# Mutating a minibinder against a DUF4406 protein

Our target is a DUF4406 domain-containing protein from Bacillota: MKKIFASLPMAGKSYAEIRKGQESLLRKAKDILGEPVELIESLFTDAPNGSAPLWYLARSLELLSSADYVIFADGWATARGCRIEHRCAVEYGIKILGEEG

Our starting point is an 88-residue minibinder: GLSSPDLSPEEREERRRRLRLFAAVAIYAAAREDGYLDSPAGVENVREAFRRLAGMTDEQLDRIFETDDEDEQYDRLMAWYYQMMANQ

A model of the two together, with the target as the first chain:
């Protein structure tokens, strides 16, 4: 089953809000691809206490490196983490759903 | 639905490895913007991110961070990046 990385701004959002955004992106990804796909889990409940924001970004990029596809929420460019993830996907050929070549 | 050949497991692992090396460079830029490099605790957070993401050894990290000059740190990080990319 193909794995989807969902990139969305997380600042100021609760876990429930982030989860809802991820579910919306997964639905869009399924509509685009028309095949079975699963979301890579990226809500990090296992982070060490007191983890710096940089830890979360590094973990996200590690997960992106294992993805078959990536999908970006509307407004992704306002979040630095999303911009970094987008650049990595472009540079190393992770297919970005909804961006036609 | 793609008609192009899928990557082999070895090719996927190489793409993953190369992406993680580039991501370390991007992490440095983010750390510099956020002021992580202004304190020993912040620098340690960056070092830990580099170990986790790119597998950097303490010796490699020491070479980058033995100076406080951030332009020099970046030059050393890029030298490391190009060396690692050349090694496959």
């Amino acid at each position: 089953m193909k794995k989807i990385f969902a990139s969305l701004p997380m600042a100021g959002k609760s876990y429930a809000e982030i989860r809802k955004g991820q579910e919306s992106l997964l639905r869009k990804a399924k509509d685009i691809l028309g095949e079975p796909v699963e979301l890579i889990e990226s809500l990090f409940t296992d982070a060490p206490n007191g983890s710096a924001p940089l830890w979360y970004l590094a973990r996200s990029l590690e997960l992106l490196s294992s993805a078959d596809y990536v999908i970006f929420a509307d407004g992704w460019a306002t979040a630095r983490g999303c911009r970094i993830e987008h650049r990595c996907a472009v540079e190393y050929g992770i297919k970005i759903l909804g961006e036609e070549g | 639905g793609l008609s192009s050949p899928d990557l082999s497991p070895e090719e996927r692992e190489e793409r993953r490895r190369r992406l993680r090396l580039f991501a370390a460079v991007a992490i440095y830029a983010a750390a510099r913007e956020d002021g992580y490099l202004d304190s020993p605790a912040g620098v340690e957070n960056v070092r830990e991110a580099f170990r986790r993401l790119a597998g950097m050894t303490d010796e490699q990290l020491d070479r980058i961070f033995e100076t406080d000059d951030e332009d020099e740190q970046y030059d050393r990080l890029m030298a490391w990046y190009y060396q690692m990319m050349a090694n496959q």

The site is mostly helical. The target offers a nonpolar stretch at L54, L57, A58 and L61, with E62 and S65 alongside, and another patch at C88, Y92 and I94. Its R80 and D68 provide charges. The binder lays helix 1 across this surface, with support from helix 2 and the intervening loop.

All the structures and binding effects we discuss are computed, and none has been tested experimentally. Mutations are always in the binder, and we compare each mutant with the parent, the best design so far.

## G1S

Bearing G1S, the binder is predicted to bind with about the same strength. Neither glycine nor serine at the tip of the chain makes steady contact with the target, so the new hydroxyl has little to offer. We keep the parent.

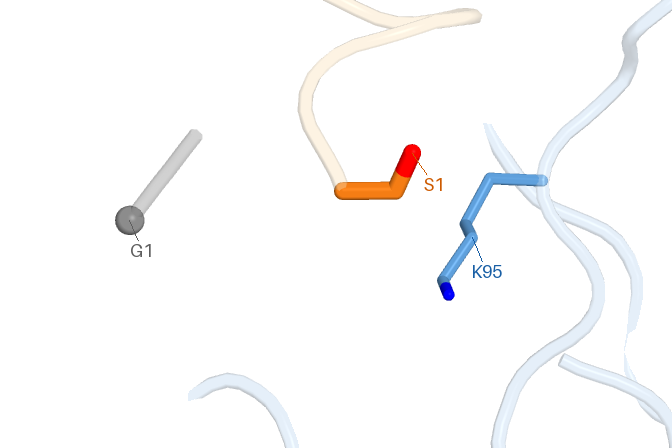
G1S is shown near target K95, with the old side chain in gray, the new in orange and target residues in blue. The close-ups each come from a single predicted structure, whose polar contacts are dashed; the text follows the consensus of the predictions, so the two can differ.

## S3P

The S3P mutant, set against the parent, is modelled as a roughly equivalent binder. Proline restricts the backbone, but like the serine it has no lasting contact with the target. The parent stays.

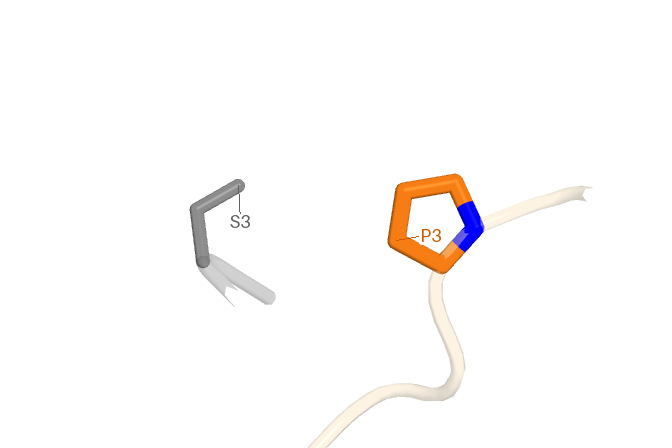
Here is S3P, with no target residue close enough to draw.

## R18K

After R18K, we expect affinity on a par with the parent's. This helix 1 arginine rests against target Y92, and lysine does likewise. Both have long aliphatic stems, and the arginine's tip seems dispensable. We do not adopt the mutation.

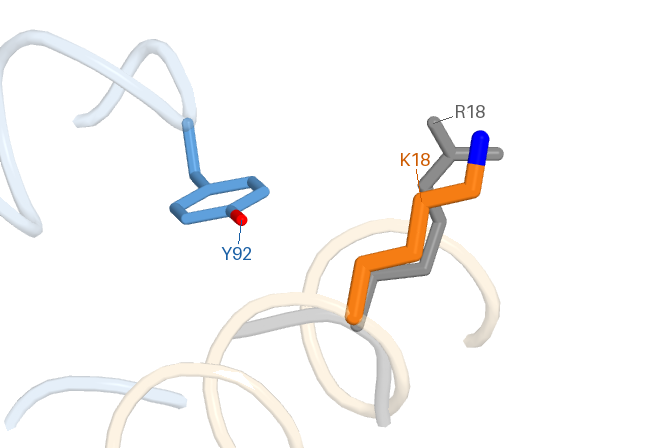
R18K is shown with target Y92.

## R18S and Y36L

With R18S and Y36L, predicted binding is essentially unchanged. Even serine still meets target Y92. In the binder's loop, leucine keeps the tyrosine's contact with target L54, but gives up target A52 and the hydrogen bond to L54's backbone. Those interactions may matter little, unless the mutations offset each other. The parent stands.

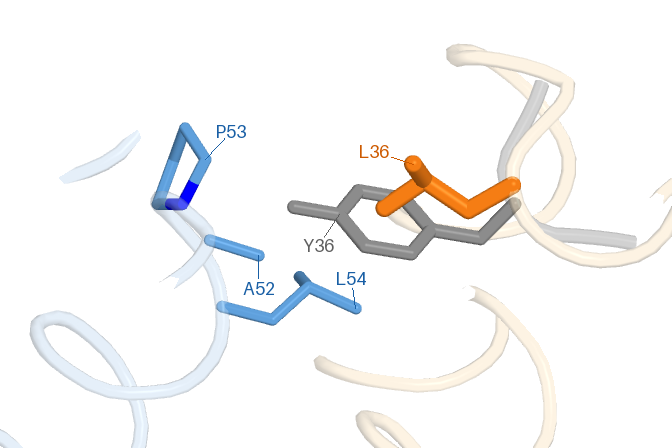
Y36L is shown with target A52, P53 and L54.

## R18L and D34S

The R18L, D34S mutant is predicted to be a far weaker binder, and we drop it. In the parent, R18 lies against target Y92 and D34 forms a salt bridge with target R80. Serine lacks the charge for that bridge, a plausible cost, but the mutant cannot be placed reliably on the target, so we have no new contacts to read.

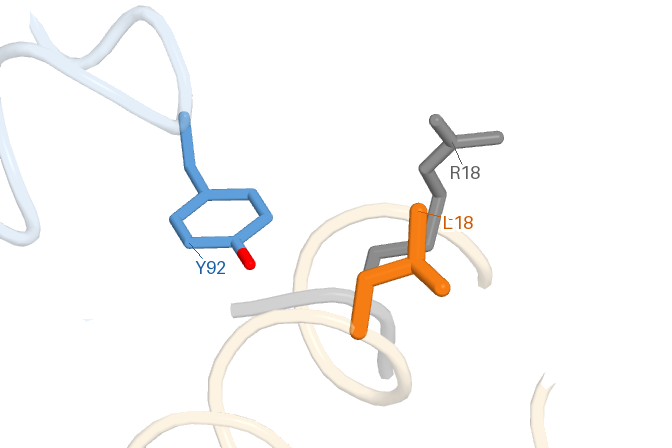
R18L is shown with target Y92.

## R18L and R20K

After R18L and R20K, the model shows a loss in affinity. Leucine still sits against target Y92, and lysine, like the arginine, only grazes target E62 and S65. The changes appear elsewhere: binder R16 and Y36 lose hydrogen bonds to target S66 and L54, and binder L19 leaves target I94. Why these mutations cause that is unclear. We keep the parent.

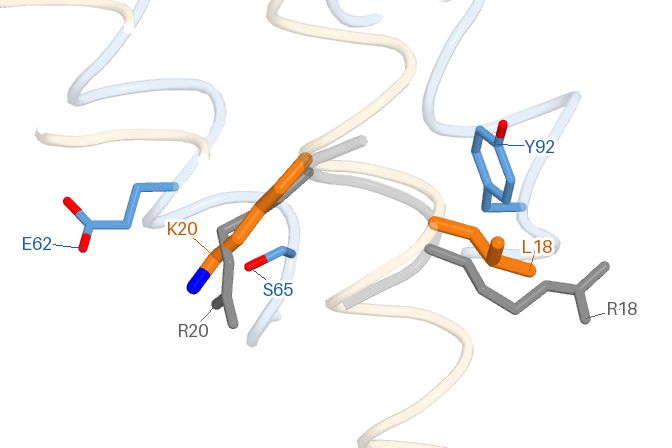
R20K and R18L are shown with target E62, S65 and Y92.

## R20Y and R52Q

Bearing R20Y and R52Q, the binder is expected to bind much less strongly. The original arginines only brush the target, R20 at E62 and S65, R52 at W55 and E62. Removing positive charge near a glutamate could hurt, as could a bulky ring, but without a trustworthy model of the complex we cannot tell. We discard both.

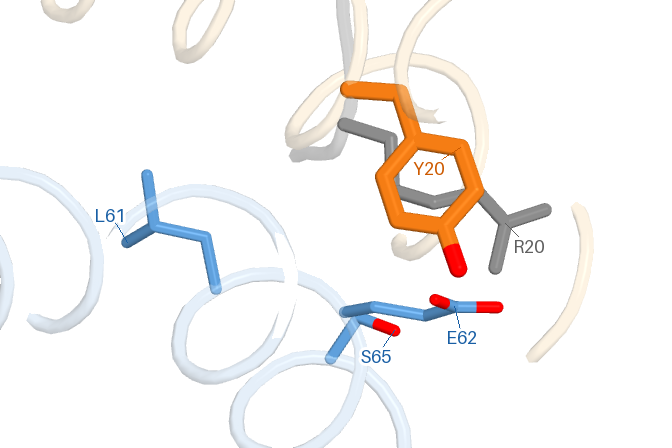
R20Y is shown with target L61, E62 and S65.

## A23G and A49I

The A23G, A49I mutant is computed to be a stronger binder than the parent. On helix 2, alanine 49 hardly reaches target L54 and A58, whereas isoleucine packs against both and against target W55. Meanwhile, glycine 23 and binder I27 ease away from target L61. Filling a nonpolar gap is an appealing explanation, though neither mutation is tested alone. Both go into our new parent.

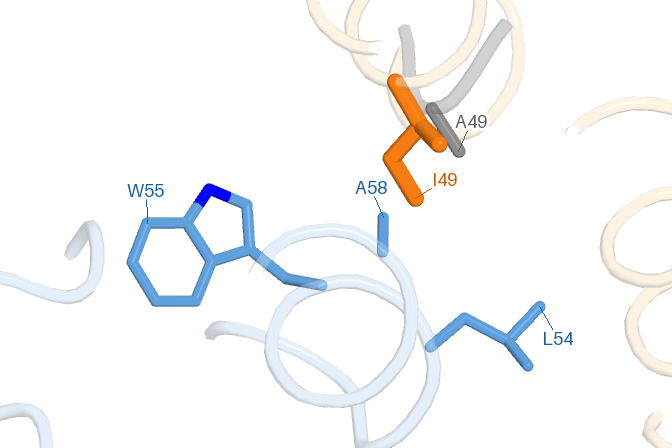
A49I is shown with target L54, W55 and A58.

## A26I and D34W

After A26I and D34W, predicted affinity falls. Position 26 goes from skimming target I84 to leaning on target L61. Tryptophan spreads over target P53, L54, L57 and R80, but the aspartate's salt bridge is gone. Farther along helix 1, binder R15 loses its hydrogen bond to target G93, and binder L19 loses target L64 and C88. The new packing apparently cannot repay these losses, and the parent stays.

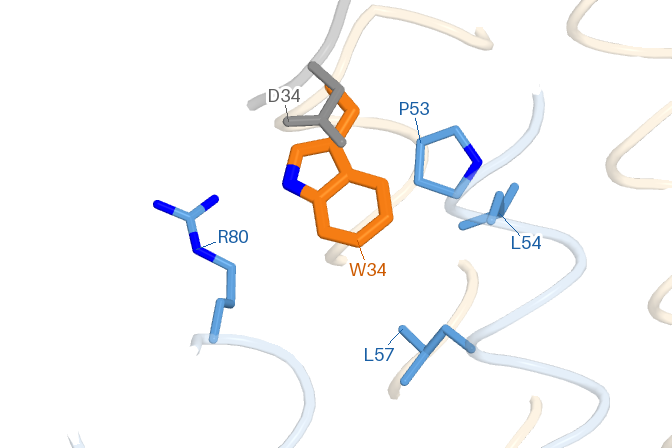
D34W is shown with target P53, L54, L57 and R80.

## R16N and F22Q

With R16N and F22Q, the binder is modelled to bind less strongly. Asparagine stays against target S65, swapping the arginine's hydrogen bond to S66 for one to S65's backbone. Phenylalanine had covered target R87, C88 and Y92; glutamine lets go of R87 and hydrogen-bonds to target E91. Binder R15 also loses its bond to target G93. A polar amide may be a poor substitute for a ring on this patch, although the pair shares the result. We keep neither.

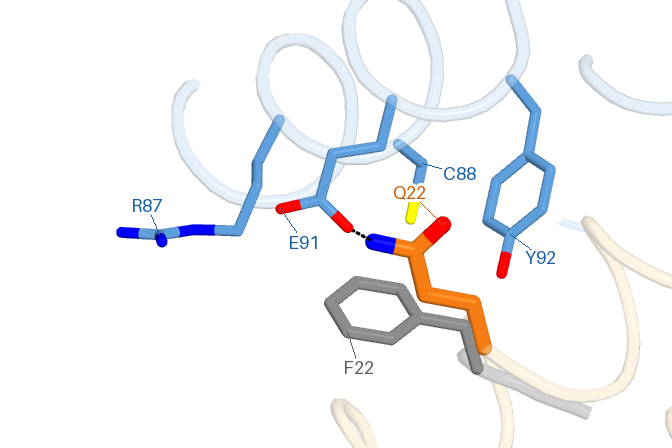
F22Q is shown with target R87, C88, E91 and Y92.

## L2S and D34Y

The L2S, D34Y mutant is a much weaker binder in the prediction, so we pass it over. Position 2 makes no steady contact either way. Tyrosine 34 forfeits the salt bridge and only brushes target P53 and R80, while binder I49 slips off target W55. Suspicion falls on the missing aspartate, without being conclusive.

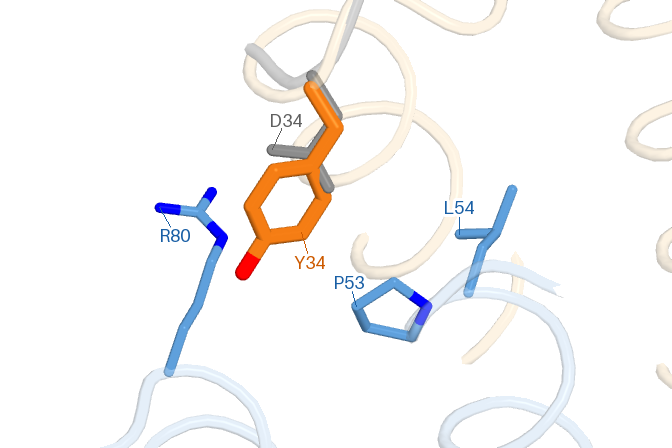
D34Y is shown with target P53, L54 and R80.

## I49L and R52K

After I49L and R52K, we expect a loss in affinity. Leucine holds target L54 and W55 but misses A58. In the current parent, R52 forms a salt bridge with target E62, which lysine scarcely reaches. Even conservative swaps alter branching and reach, and either could matter here. The parent remains.

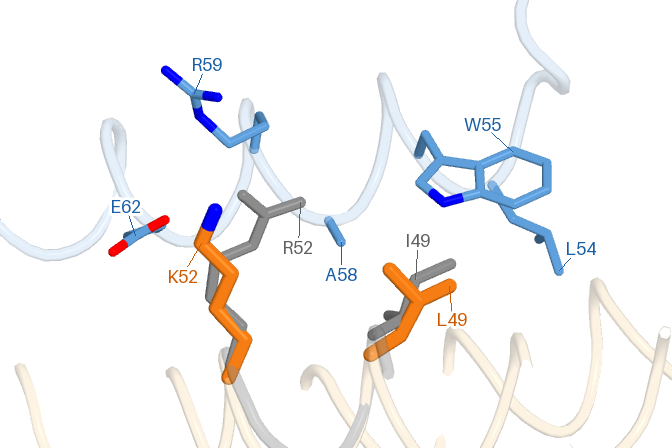
I49L and R52K are shown with target L54, W55, A58, R59 and E62.

## S3L and R20V

Bearing S3L and R20V, the binder is predicted to bind more weakly. Position 3, which touches target K95 in this parent, moves to target G93, and binder R15 loses its hydrogen bond there. Valine 20 gives up the arginine's contact with target E62, perhaps because it is too short. We take neither forward.

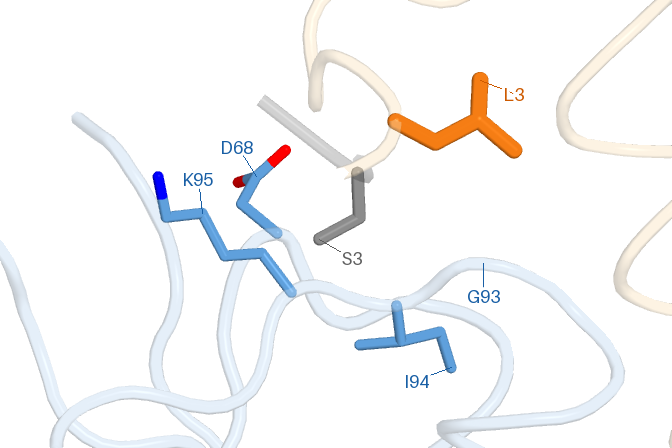
S3L is shown with target D68, G93, I94 and K95.

## R20L

The R20L mutant, set against the parent, is a stronger binder in the model. Where arginine lay against target E62, leucine packs against L61, E62 and S65. Binder L53 shifts from target L61 to A58. This mutation comes alone, so it earns the credit. Leucine probably fits where valine falls short and tyrosine may be too bulky, though those came with other mutations. This becomes the parent.

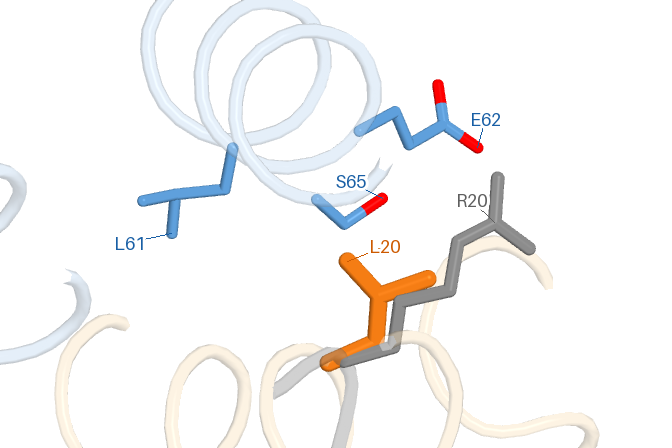
R20L is shown with target L61, E62 and S65.

## E33N and D34N

After E33N and D34N, computed affinity drops. Both acids formed salt bridges with target R80; now N33 has no steady contact and N34 barely reaches it. Asparagine is nearly aspartate's shape, which suggests that charge is what this corner needs. We retain the acids.

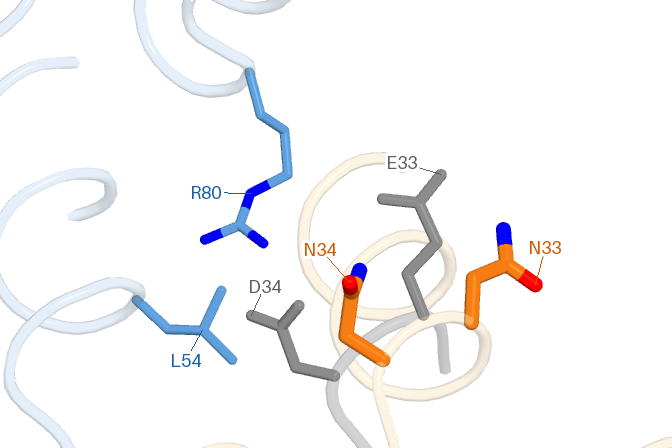
D34N and E33N are shown with target L54 and R80.

## I27V and D34E

With I27V and D34E, the binder is expected to bind less strongly. Glutamate preserves the salt bridge to target R80. Valine keeps target L54 and L57 but, being shorter than isoleucine, loses A58. Thinner packing could explain the result, as could a less suitable acid length. The parent stays.

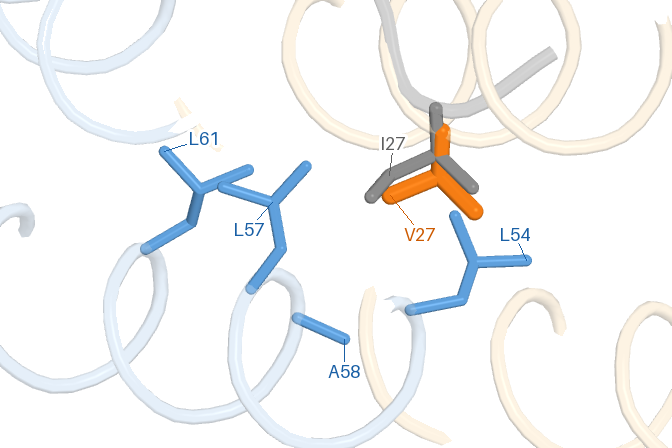
I27V is shown with target L54, L57, A58 and L61.

## R15K and L53F

The R15K, L53F mutant is predicted to be a weaker binder. Arginine 15 hydrogen-bonds to the target backbone at A67 and G93 and lies against Y92 and I94; lysine merely skims the area. Phenylalanine adds target W55 and R59 to leucine's A58 and E62, but binder I49 and R52 lose packing, perhaps through crowding. We leave both behind.

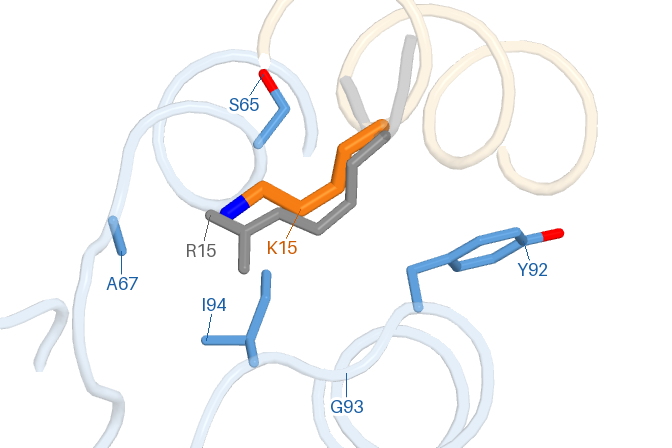
R15K is shown with target S65, A67, Y92, G93 and I94.

## A26L and A29R

After A26L and A29R, the model shows a gain in affinity. Alanine 26 touches target I84, and leucine extends that packing to R87. Position 29, previously out of contact, now puts a positive charge near target R87, which should be unfavorable. Binder F22 gains target E91, while binder R15 and Y81 lose hydrogen bonds to target A67 and Y92. Leucine's packing is the likelier benefit, but we cannot separate the pair. Both are carried forward.

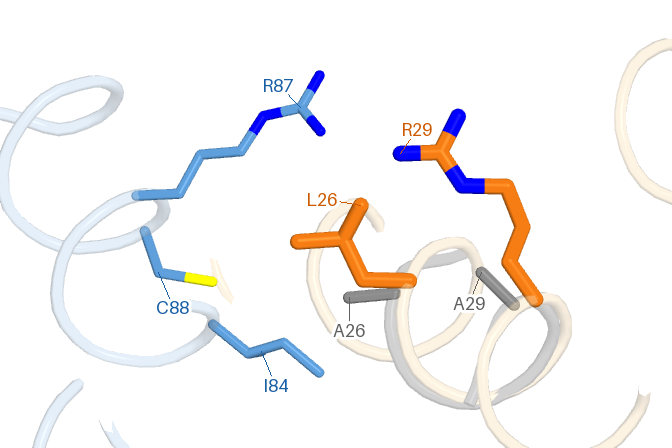
A26L and A29R are shown with target I84, R87 and C88.

## The resulting design

The best design overall carries R20L, A23G, A26L, A29R and A49I. It is predicted to bind far more strongly than our starting point, with a confidently modelled interface.

Here is its sequence: GLSSPDLSPEEREERRRRLLLFGAVLIYRAAREDGYLDSPAGVENVREIFRRLAGMTDEQLDRIFETDDEDEQYDRLMAWYYQMMANQ

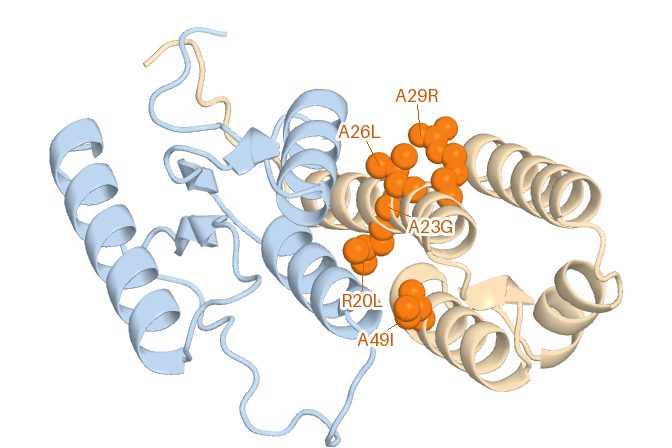
The final complex shows the target in pale blue, the binder in pale orange and the side chains that differ from the start as orange spheres.

## What this target wants

The predictions favor well-fitted nonpolar side chains along binder helix 1: L19 and F22 over target C88 and Y92, leucine at 20 beside target L61, leucine at 26 against target I84 and R87, and I27 on the target's L54 to L61 stretch. From helix 2, they favor I49 against target L54, W55 and A58, with L53 alongside. Only leucine 20's benefit is shown in isolation.

Around this packing, the models favor acids at binder 33 and 34 facing target R80, and arginines at 15, for the target's G93 backbone, and 52, for its E62. Binder R12 also keeps its salt bridge to target D68. Position 18 accepts lysine, and small changes at the N-terminus make little predicted difference.

The predictions argue against neutralizing the acids, shortening I27, making F22 polar, or assuming that lysine can stand in for arginine at 15 or 52. Large rings at 20, 34 and 53 also appear only in mutants predicted to bind more weakly, even where they touch more of the target. These warnings all come from paired mutations, so we hold them as inferences.